Designing an antibody Fv against a helix-hairpin-helix protein

The target was a protein from Polyangiaceae containing a class 1 helix-hairpin-helix DNA-binding motif, and the sequence used may be just one domain of it. The site spanned helices and loops rich in arginine and lysine.

Target sequence: MLDGGIADAEVPATAVLPDGRVVLNLASAEDLRRLPGIGPTKAAGILALRMKLKRFRKIEDLRRVKGIGRRSLERLRPLCVVDPP

Starting Fv: VH: EVQLQESGPSLVKPSQTLSLTCSVTGDSIADGEWSWIRKFPGNKLEYMGYIDTDGITGYHPSLKSRISITRDTSKNQHYLQLSSVTTEDTATYYCANDNEGYWGEGTLVTVSA VL: DIVLTQSPATLSVTPGDSVSLSCRASQSVSNLLHWYQQKSHESPRLLIKYISERNSGIPSRFSGSGSGTDFTLSINSVETEDFGMYFCQQDSPDTSTFGGGTKLEIK

This is the structural model for those sequences.
């Protein structure tokens, strides 16, 4: 049995979970742009905020990003986690 | 520098519709969440509602039957309409940007016969 | 539907005093709790955002703290320019609400 081959297939479990949810503290700009309503500008804003905060602590931190309001956050909530489970 | 300015009538008769305009400079309203807040005599603040980047609105439950918030991104303006006003709607009305906490100067609207 | 109760309603102090203003929520709130100052004939000014982060240009004598249902705005060594109304605001997903305010006035 070649566990190494299975381990290679587990990349990139760090930023996108098997169920498709994006891990906010690990996500690249490209990962973030897959989210509804998140274009290049908002993705850059999310990354800038992550750097400012050092890491996200709650999904509500995203409300601090320009253009992410109440409705946007609720659409994103089922599609993201802050940290890997 | 983002600036917000409310405009509209200062006196409205009961049962009429109150209509206010928020003019925004220094930023595009398409990129933010914009709200209306009013301050009653006695310093009570009420968050009336918002319009988001997708043009979707949310309203205070007590106002849902009477309120409409709309926008015109080509004019960089958003609007409040409040129908069937009574004297209890007398307040200073503010528009605001939710994310940055910028508020307009406010406009006093008196509802009186 | 979240009620914010601010206390005291009025706080009379001498410049140089340090004070704390209370905001209690009827149910637990997220980190979307903010503090505003409103002086006479001015629009509200955002002081503290997200419980404890000072807004740009806000003097360091202002600080915020708290969690869950209990939140505090602290002013270390009140200055004459600090007199006015103070409001807390919670910014939940369904709706936003404000507290009833605390009036900070000269003794």
């Amino acid at each position: 049995m070649l566990d190494g081959g299975i381990a290679d297939a587990e990349v990139p479990a760090t930023a996108v979970l098997p169920d498709g949810r994006v891990v906010l503290n690990l996500a690249s700009a490209e990962d973030l742009r897959r989210l509804p309503g998140i274009g290049p500008t908002k993705a850059a804003g999310i990354l800038a905020l992550r750097m400012k905060l050092k890491r996200f602590r709650k999904i509500e931190d995203l409300r601090r990003v320009k253009g992410i309001g109440r409705r946007s956050l609720e659409r994103l909530r089922p599609l993201c986690v802050v940290d890997p489970p | 520098e983002v600036q917000l300015q409310e405009s509209g009538p200062s006196l409205v008769k009961p049962s009429q519709t109150l209509s206010l305009t928020c003019s925004v400079t220094g930023d595009s309203i398409a990129d933010g969440e914009w709200s209306w807040i009013r301050k009653f005599p006695g310093n009570k603040l009420e968050y009336m509602g918002y319009i988001d980047t997708d043009g979707i609105t949310g309203y205070h439950p007590s106002l849902k039957s009477r309120i409409s918030i709309t926008r015109d991104t080509s004019k960089n303006q958003h609007y409040l309409q409040l129908s069937s006003v009574t004297t209890e709607d007398t307040a200073t009305y503010y528009c605001a940007n939710d994310n940055e906490g910028y508020w307009g100067e406010g406009t006093l609207v008196t509802v009186s016969a | 539907d979240i009620v914010l109760t601010q206390s005291p309603a009025t706080l009379s102090v001498t410049p140089g005093d340090s004070v704390s203003l209370s905001c209690r929520a009827s149910q637990s709130v997220s980190n979307l709790l903010h503090w505003y100052q409103q002086k006479s004939h001015e629009s509200p000014r955002l002081l503290i955002k997200y419980i404890s982060e000072r807004n740009s240009g806000i003097p360091s004598r202002f600080s915020g703290s708290g969690s869950g249902t209990d939140f505090t705005l602290s002013i270390n060594s009140v200055e004459t320019e600090d007199f006015g109304m103070y409001f807390c605001q919670q910014d939940s997903p369904d709706t936003s609400t404000f507290g009833g305010g605390t009036k900070l006035e000269i003794k």

Heavy- and light-chain residues carry the prefixes H: and L:, target residues have no prefix, and numbering is sequential along each chain. Structures and outcomes alike were computed rather than measured, with each change in binding reflecting how a model judged that variant's predicted interface.

At the start, H:Glu33 and L:Asp91 formed salt bridges with Arg63 and Arg70, while CDR-H2 rested against Arg71. Each variant was built on and compared with the template, meaning the best design up to that point.

1. The first variant combined H:Thr57Arg in CDR-H2 with L:Ser96Tyr in CDR-L3. The threonine had grazed Arg71, and the serine Arg70. The pair was predicted to diminish binding and was dropped. No reliable pose emerged, although added positive charge and bulk may have suited these arginines poorly.

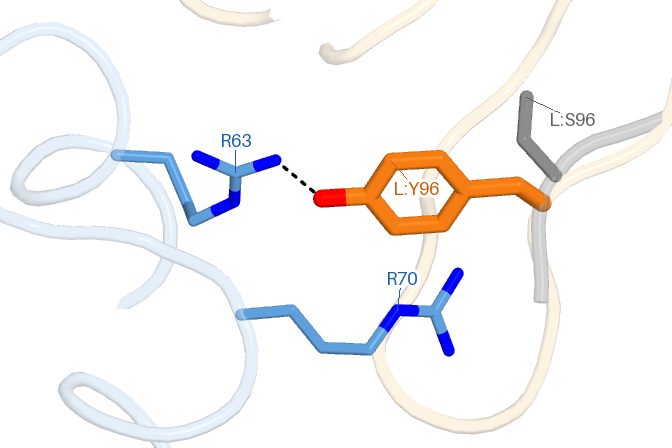
L:Ser96Tyr is shown with Arg63 and Arg70, with the old side chain gray, the new one orange and target residues blue, as in all close-ups. Each close-up shows one of several predicted models, with close polar atoms joined by dashes; the description keeps to bonds found in a majority of the models.

2. Next came H:Thr57Trp and, in CDR-L3, L:Thr95Gln, replacing threonines that lightly touched Arg71 and Arg70, respectively. The calculation strongly disfavored this variant, so the template stood. The complex was too uncertain for its contacts to explain why.

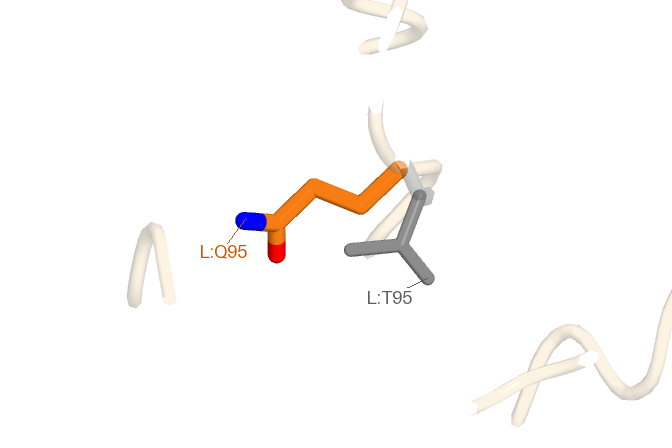
L:Thr95Gln is shown, with no target residue near enough to draw.

3. L:Leu32Ser shortened a CDR-L1 side chain that lay against Glu60 and Arg63, while L:Ser92Thr altered a CDR-L3 residue whose backbone hydrogen-bonded to Arg70. The variant was predicted to bind more weakly and was set aside. It could not be placed with confidence, so the cause remained open, though a branched side chain might have disturbed CDR-L3.

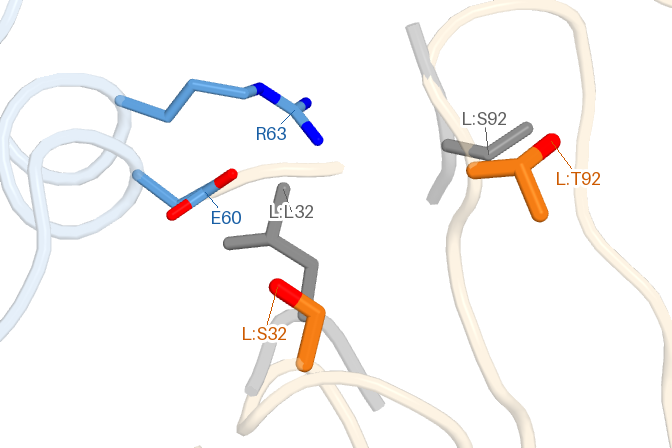
L:Leu32Ser and L:Ser92Thr are shown with Glu60 and Arg63.

4. H:Asp52Gly removed a CDR-H2 side chain resting on Arg71, and L:Ser52Asp added an acid at a CDR-L2 position with no persistent contact. Together they were predicted to boost binding, and both entered the template. The glycine only brushed Arg71, and the aspartate found no partner. H:Glu33, however, now reached the backbone of Arg71 and Ser72, although it and H:Asp98 lost their salt bridges to Arg70. The vacated space may have let the glutamate approach the start of that helix, where exposed backbone amides welcome a carboxylate.

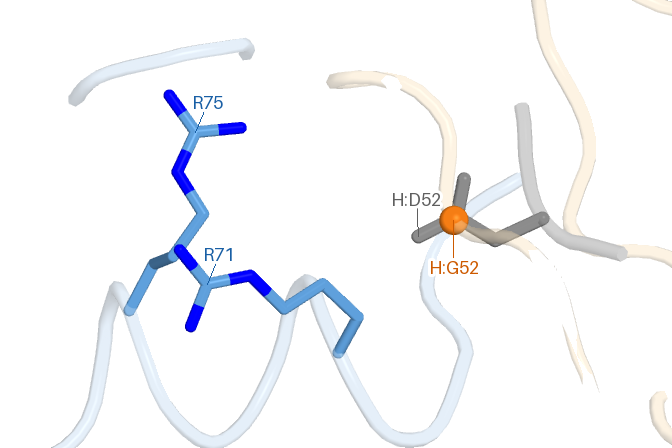
H:Asp52Gly is shown with Arg71 and Arg75.

5. In CDR-L3, L:Ser92Asn and L:Pro93Tyr replaced the serine whose backbone bonded to Arg70 and a proline that skimmed Arg70, Glu74 and Arg77. They were predicted to be tolerated, with no real gain, and were not kept. Both new residues made only glancing contact. The backbone bond disappeared, but H:Glu33 and H:Asp98 paired with Arg70 again, so gains and losses perhaps cancelled.

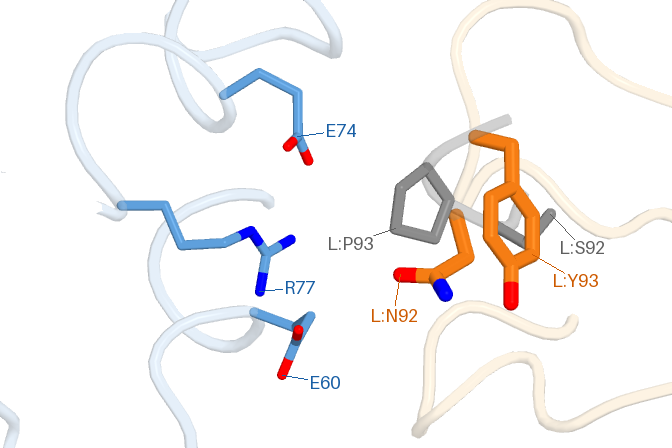
L:Ser92Asn and L:Pro93Tyr appear with Glu60, Glu74 and Arg77.

6. H:Thr53Gln lengthened a CDR-H2 residue that grazed Ser72 and Arg75, and L:Asn31Tyr replaced a CDR-L1 residue hydrogen-bonded to Asp61. The combination was predicted to be damaging and was discarded. The glutamine bonded to Lys42, and the tyrosine engaged Glu60 and Asp61. Yet H:Tyr50 came off Arg70 and H:Asp54 lost its salt bridge to Arg71, suggesting that contacts at the rim came at the center's expense.

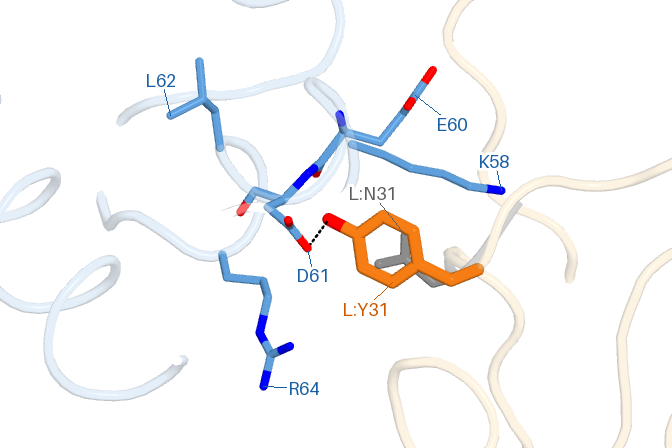
L:Asn31Tyr is shown among Lys58, Glu60, Asp61, Leu62 and Arg64.

7. H:Ile56Gly in CDR-H2 was paired with H:Asn99Asp in CDR-H3. The isoleucine had leaned on Arg71, and the asparagine had hydrogen-bonded to Arg63 and the Ile68 backbone. Weaker binding was predicted, and the template stayed. The glycine scarcely reached Arg71, the aspartate sat loosely beside Gly67 to Gly69, and H:Glu33 shifted from Arg71 and Ser72 toward Arg70. Losing packing and hydrogen bonds together may have cost more than the renewed Arg70 salt bridges repaid.

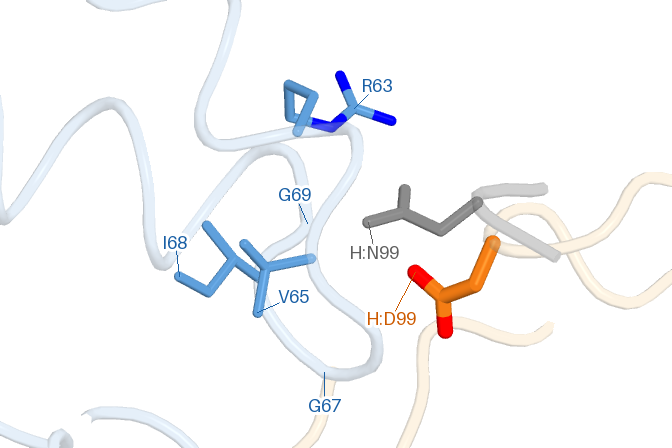
H:Asn99Asp is shown with Arg63, Val65, Gly67, Ile68 and Gly69.

8. H:Glu33Asp shortened the CDR-H1 acid that bonded to the backbone from Arg70 to Ser72, while L:Asp91Tyr removed the CDR-L3 acid bridging Arg63 and Arg70. This variant was disfavored by the calculation and left behind. H:Asp33 paired with those arginines but no longer reached Arg71 or Ser72, and the tyrosine hardly met Arg70. Shorter reach, lost charge or both could have been responsible.

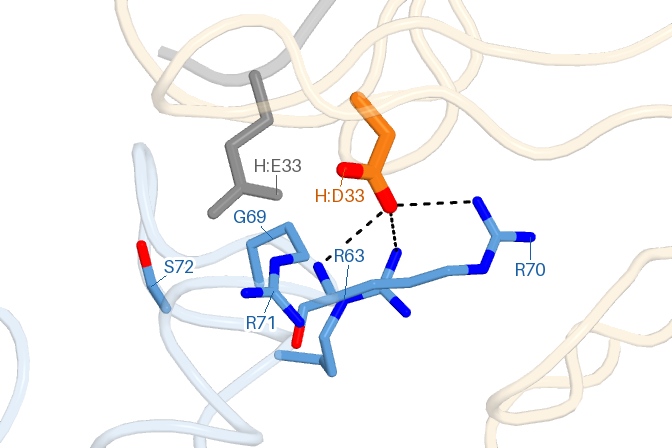
H:Glu33Asp appears with Arg63, Gly69, Arg70, Arg71 and Ser72.

9. H:Asp54Glu extended the CDR-H2 acid paired with Arg71 and Arg75, and L:Asp91Phe replaced the partner of Arg63 and Arg70. These substitutions were predicted to diminish binding, and neither was retained. The pose shifted, leaving the glutamate without a stable contact and the phenylalanine lying against Arg70. A ring was probably a poor exchange for salt bridges, and keeping the charge at H:54 did not keep its pairing.

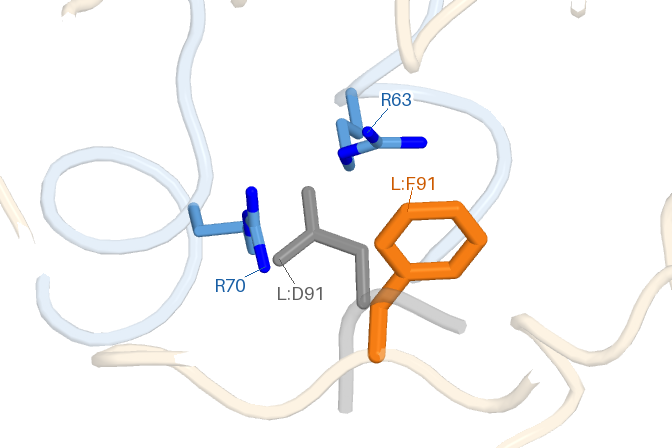
L:Asp91Phe is shown with Arg63 and Arg70.

10. L:Glu53Asp shortened the CDR-L2 acid that bridged Lys52 and Arg64, and L:Pro93Asn replaced the proline loosely touching Arg70, Glu74 and Arg77. The variant was predicted to bind more tightly and became the template. The aspartate held only Arg64, while the asparagine's backbone bonded to Arg70, which also regained salt bridges with H:Glu33 and H:Asp98. Releasing the proline's constraint may have helped CDR-L3 settle there, though tyrosine at this position had brought no evident gain.

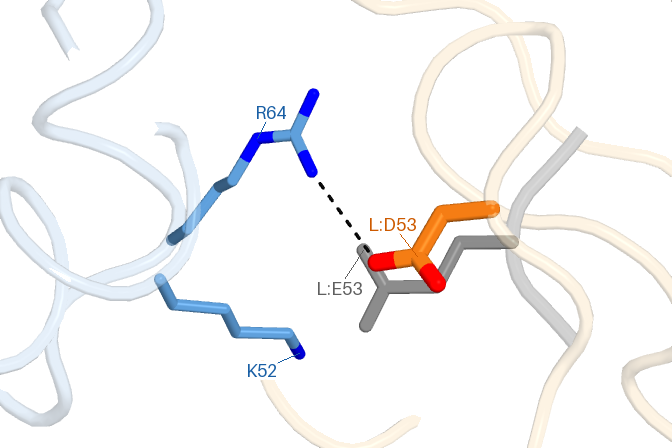
L:Glu53Asp is shown with Lys52 and Arg64.

11. H:Gly52Asp restored the original residue where glycine had no lasting contact, and H:Asn99Asp changed an asparagine that now only grazed Arg63 and Ile68. Predicted binding was essentially unchanged, so the template remained. H:Asp52 brushed Arg71, while H:Asp99 lay against Lys66 and bonded to the Gly67 backbone. These contacts, with a salt bridge from H:Asp54 to Arg75, may have offset the loosening of H:Glu33 from Gly69 and Arg70.

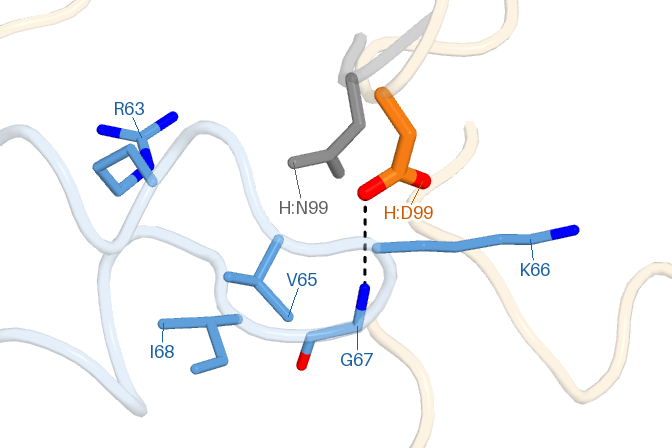
H:Asn99Asp appears with Arg63, Val65, Lys66, Gly67 and Ile68.

12. H:Thr53Trp and, in CDR-L3, L:Asp94Leu placed hydrophobic groups where the old residues had just touched Gly67 and Arg70, respectively. The calculation disfavored the pair, and it was dropped. The tryptophan packed against Gly37 and Arg75 and bonded to Ser72, while the leucine made only faint contact. The added contacts did not explain the outcome, though losing an acid near so basic a surface may have mattered.

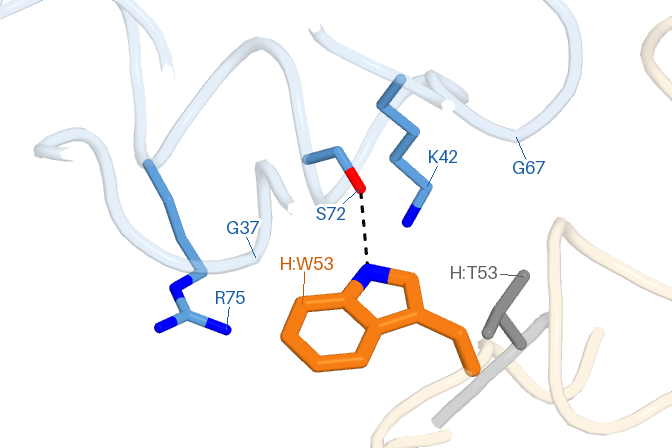
H:Thr53Trp is shown with Gly37, Lys42, Gly67, Ser72 and Arg75.

13. H:Glu33Leu replaced the acid holding the side chain and backbone of Arg70, and H:Asp54Trp replaced the one paired with Arg71. This was predicted to be severely damaging, and the template was kept. No dependable pose was found. Since neither new side chain could form a salt bridge, lost charge pairing was a likely cause.

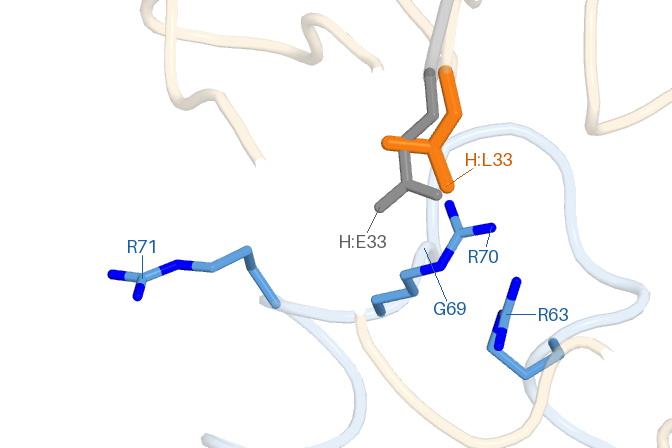
H:Glu33Leu is overlaid on the template's pose, with Arg63, Gly69, Arg70 and Arg71.

14. Within CDR-H2, H:Gly52Glu added a long acid at a position lacking steady contact, and H:Ile56Gly removed the side chain resting on Arg71. The pair was predicted to be advantageous and was carried forward. The glutamate bonded to the backbone from Gly69 to Ser72 and to the Ser72 side chain, while the glycine only skimmed Arg71. H:Tyr50 now lay against Arg71, H:Asp31 paired with Lys42, and H:Asp54 gained Arg75. Glutamate seemed long enough to cap the helix where aspartate had not, and the glycine may have made room.

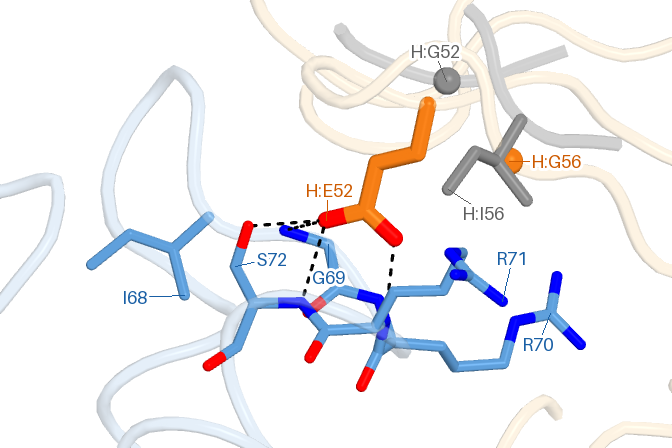
H:Gly52Glu and H:Ile56Gly are shown with Ile68, Gly69, Arg70, Arg71 and Ser72.

15. H:Glu33Asp returned, now with L:Ser30Gly in CDR-L1. The glutamate had bridged Arg63 and Arg70, and the serine had sat against Glu60. The variant was predicted to bind far more weakly and was rejected. The aspartate merely brushed Gly67 to Gly69, and the glycine Lys58. H:Asp31 also lost Lys42, and H:Asp54 its salt bridge to Arg71. A shorter acid, a more flexible CDR-L1 or both may have unsettled the wider interface.

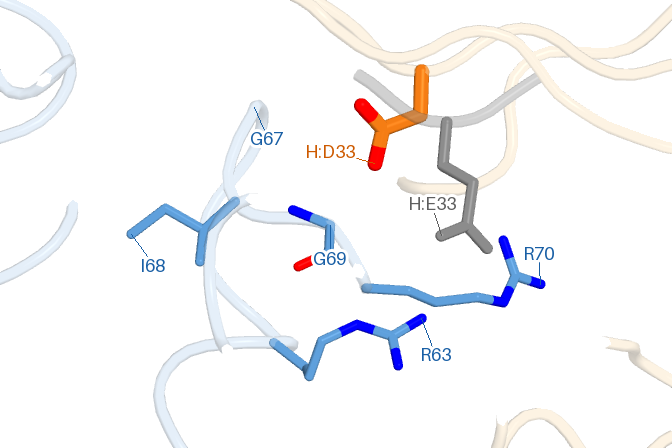
H:Glu33Asp is shown with Arg63, Gly67, Ile68, Gly69 and Arg70.

16. In CDR-L2, L:Tyr50Arg replaced a ring lying against Arg63 and Arg64, and L:Asp53Glu lengthened the acid then paired with Lys52 and Arg64. The substitutions were predicted to diminish binding sharply and were not adopted. The pose was too uncertain to read. Because glutamate had been accommodated at L:53 earlier, repulsion between the new arginine and the target's arginines was the likelier explanation.

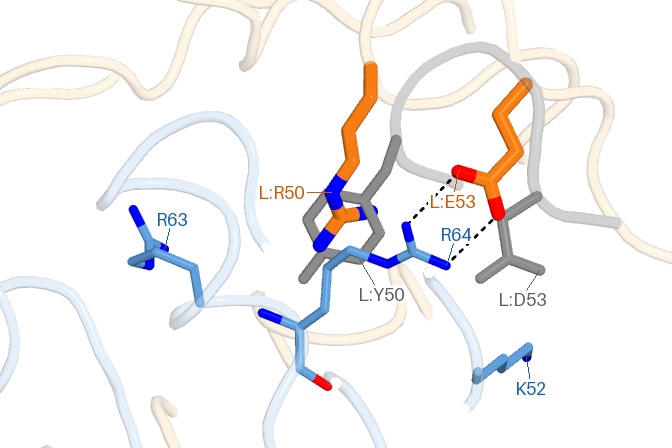
L:Tyr50Arg and L:Asp53Glu appear with Lys52, Arg63 and Arg64.

17. L:Leu32Ser was combined with L:Ser96Thr. The leucine had rested on Glu60 and Arg63, and the serine had scarcely reached Arg70. The calculation favored this variant, which became the template. L:Thr96 hydrogen-bonded to Arg70, while L:Ser32 made no sustained contact. L:Ser30 and L:Asn31 traded Glu60 and Asp61 for hydrogen bonds to Lys58, and H:Glu100 met Lys66. The Arg70 bond and the rearranged CDR-L1 contacts may both have helped, but neither substitution was tested alone.

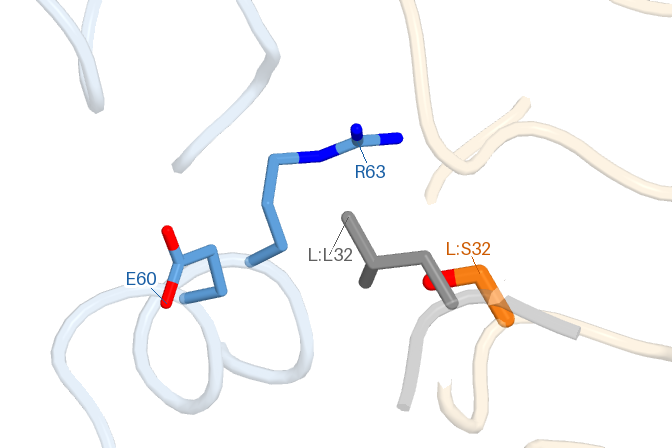
L:Leu32Ser is shown with Glu60 and Arg63.

That last variant was the best overall, with a confidently modelled interface, and it was predicted to bind far more tightly than the starting Fv. It carried H:Asp52Glu, H:Ile56Gly, L:Leu32Ser, L:Ser52Asp, L:Glu53Asp, L:Pro93Asn and L:Ser96Thr.

Final Fv: VH: EVQLQESGPSLVKPSQTLSLTCSVTGDSIADGEWSWIRKFPGNKLEYMGYIETDGGTGYHPSLKSRISITRDTSKNQHYLQLSSVTTEDTATYYCANDNEGYWGEGTLVTVSA VL: DIVLTQSPATLSVTPGDSVSLSCRASQSVSNSLHWYQQKSHESPRLLIKYIDDRNSGIPSRFSGSGSGTDFTLSINSVETEDFGMYFCQQDSNDTTTFGGGTKLEIK

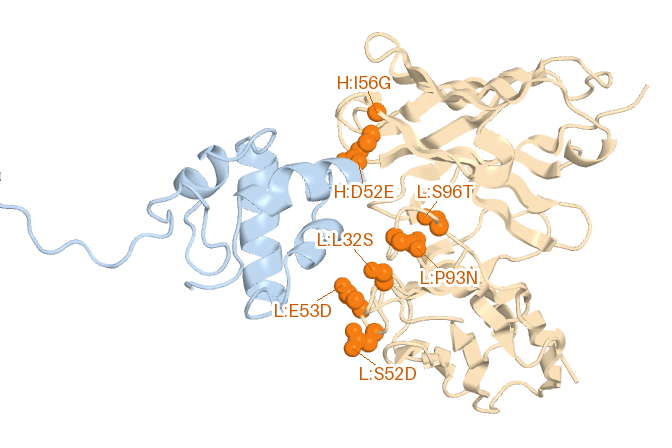
The final complex is shown with the target pale blue, the binder pale orange and the side chains that differ from the start as orange spheres.

So what did this target want? The predictions favored an acidic binder centered on Arg70. That arginine was held by salt bridges from H:Glu33 and H:Asp98, by the ring of H:Tyr50, and by hydrogen bonds from H:Tyr47, L:Thr96 and the backbone of L:Asn93 and L:Asp94. Around it, L:Asp91 met Arg63, H:Asp54 met Arg71 and Arg75, and L:Asp53 met Lys52 and Arg64, while H:Asp27 and H:Asp31 reached Lys66 and Lys42.

Length appeared to matter alongside charge. The calculation favored glutamate at H:33 and H:52, where it reached the backbone at the start of the helix, and aspartate at H:54, L:53 and L:91. It also favored designs with tyrosine at L:50, against Arg64, and a small hydroxyl-bearing residue at L:96.

Since substitutions always came in pairs, these preferences remained inferences. With that caution, the predictions argued against adding arginine opposite this basic site, exchanging interface acids for hydrophobic or aromatic groups, shortening H:Glu33, and enlarging H:Thr53 or H:Thr57.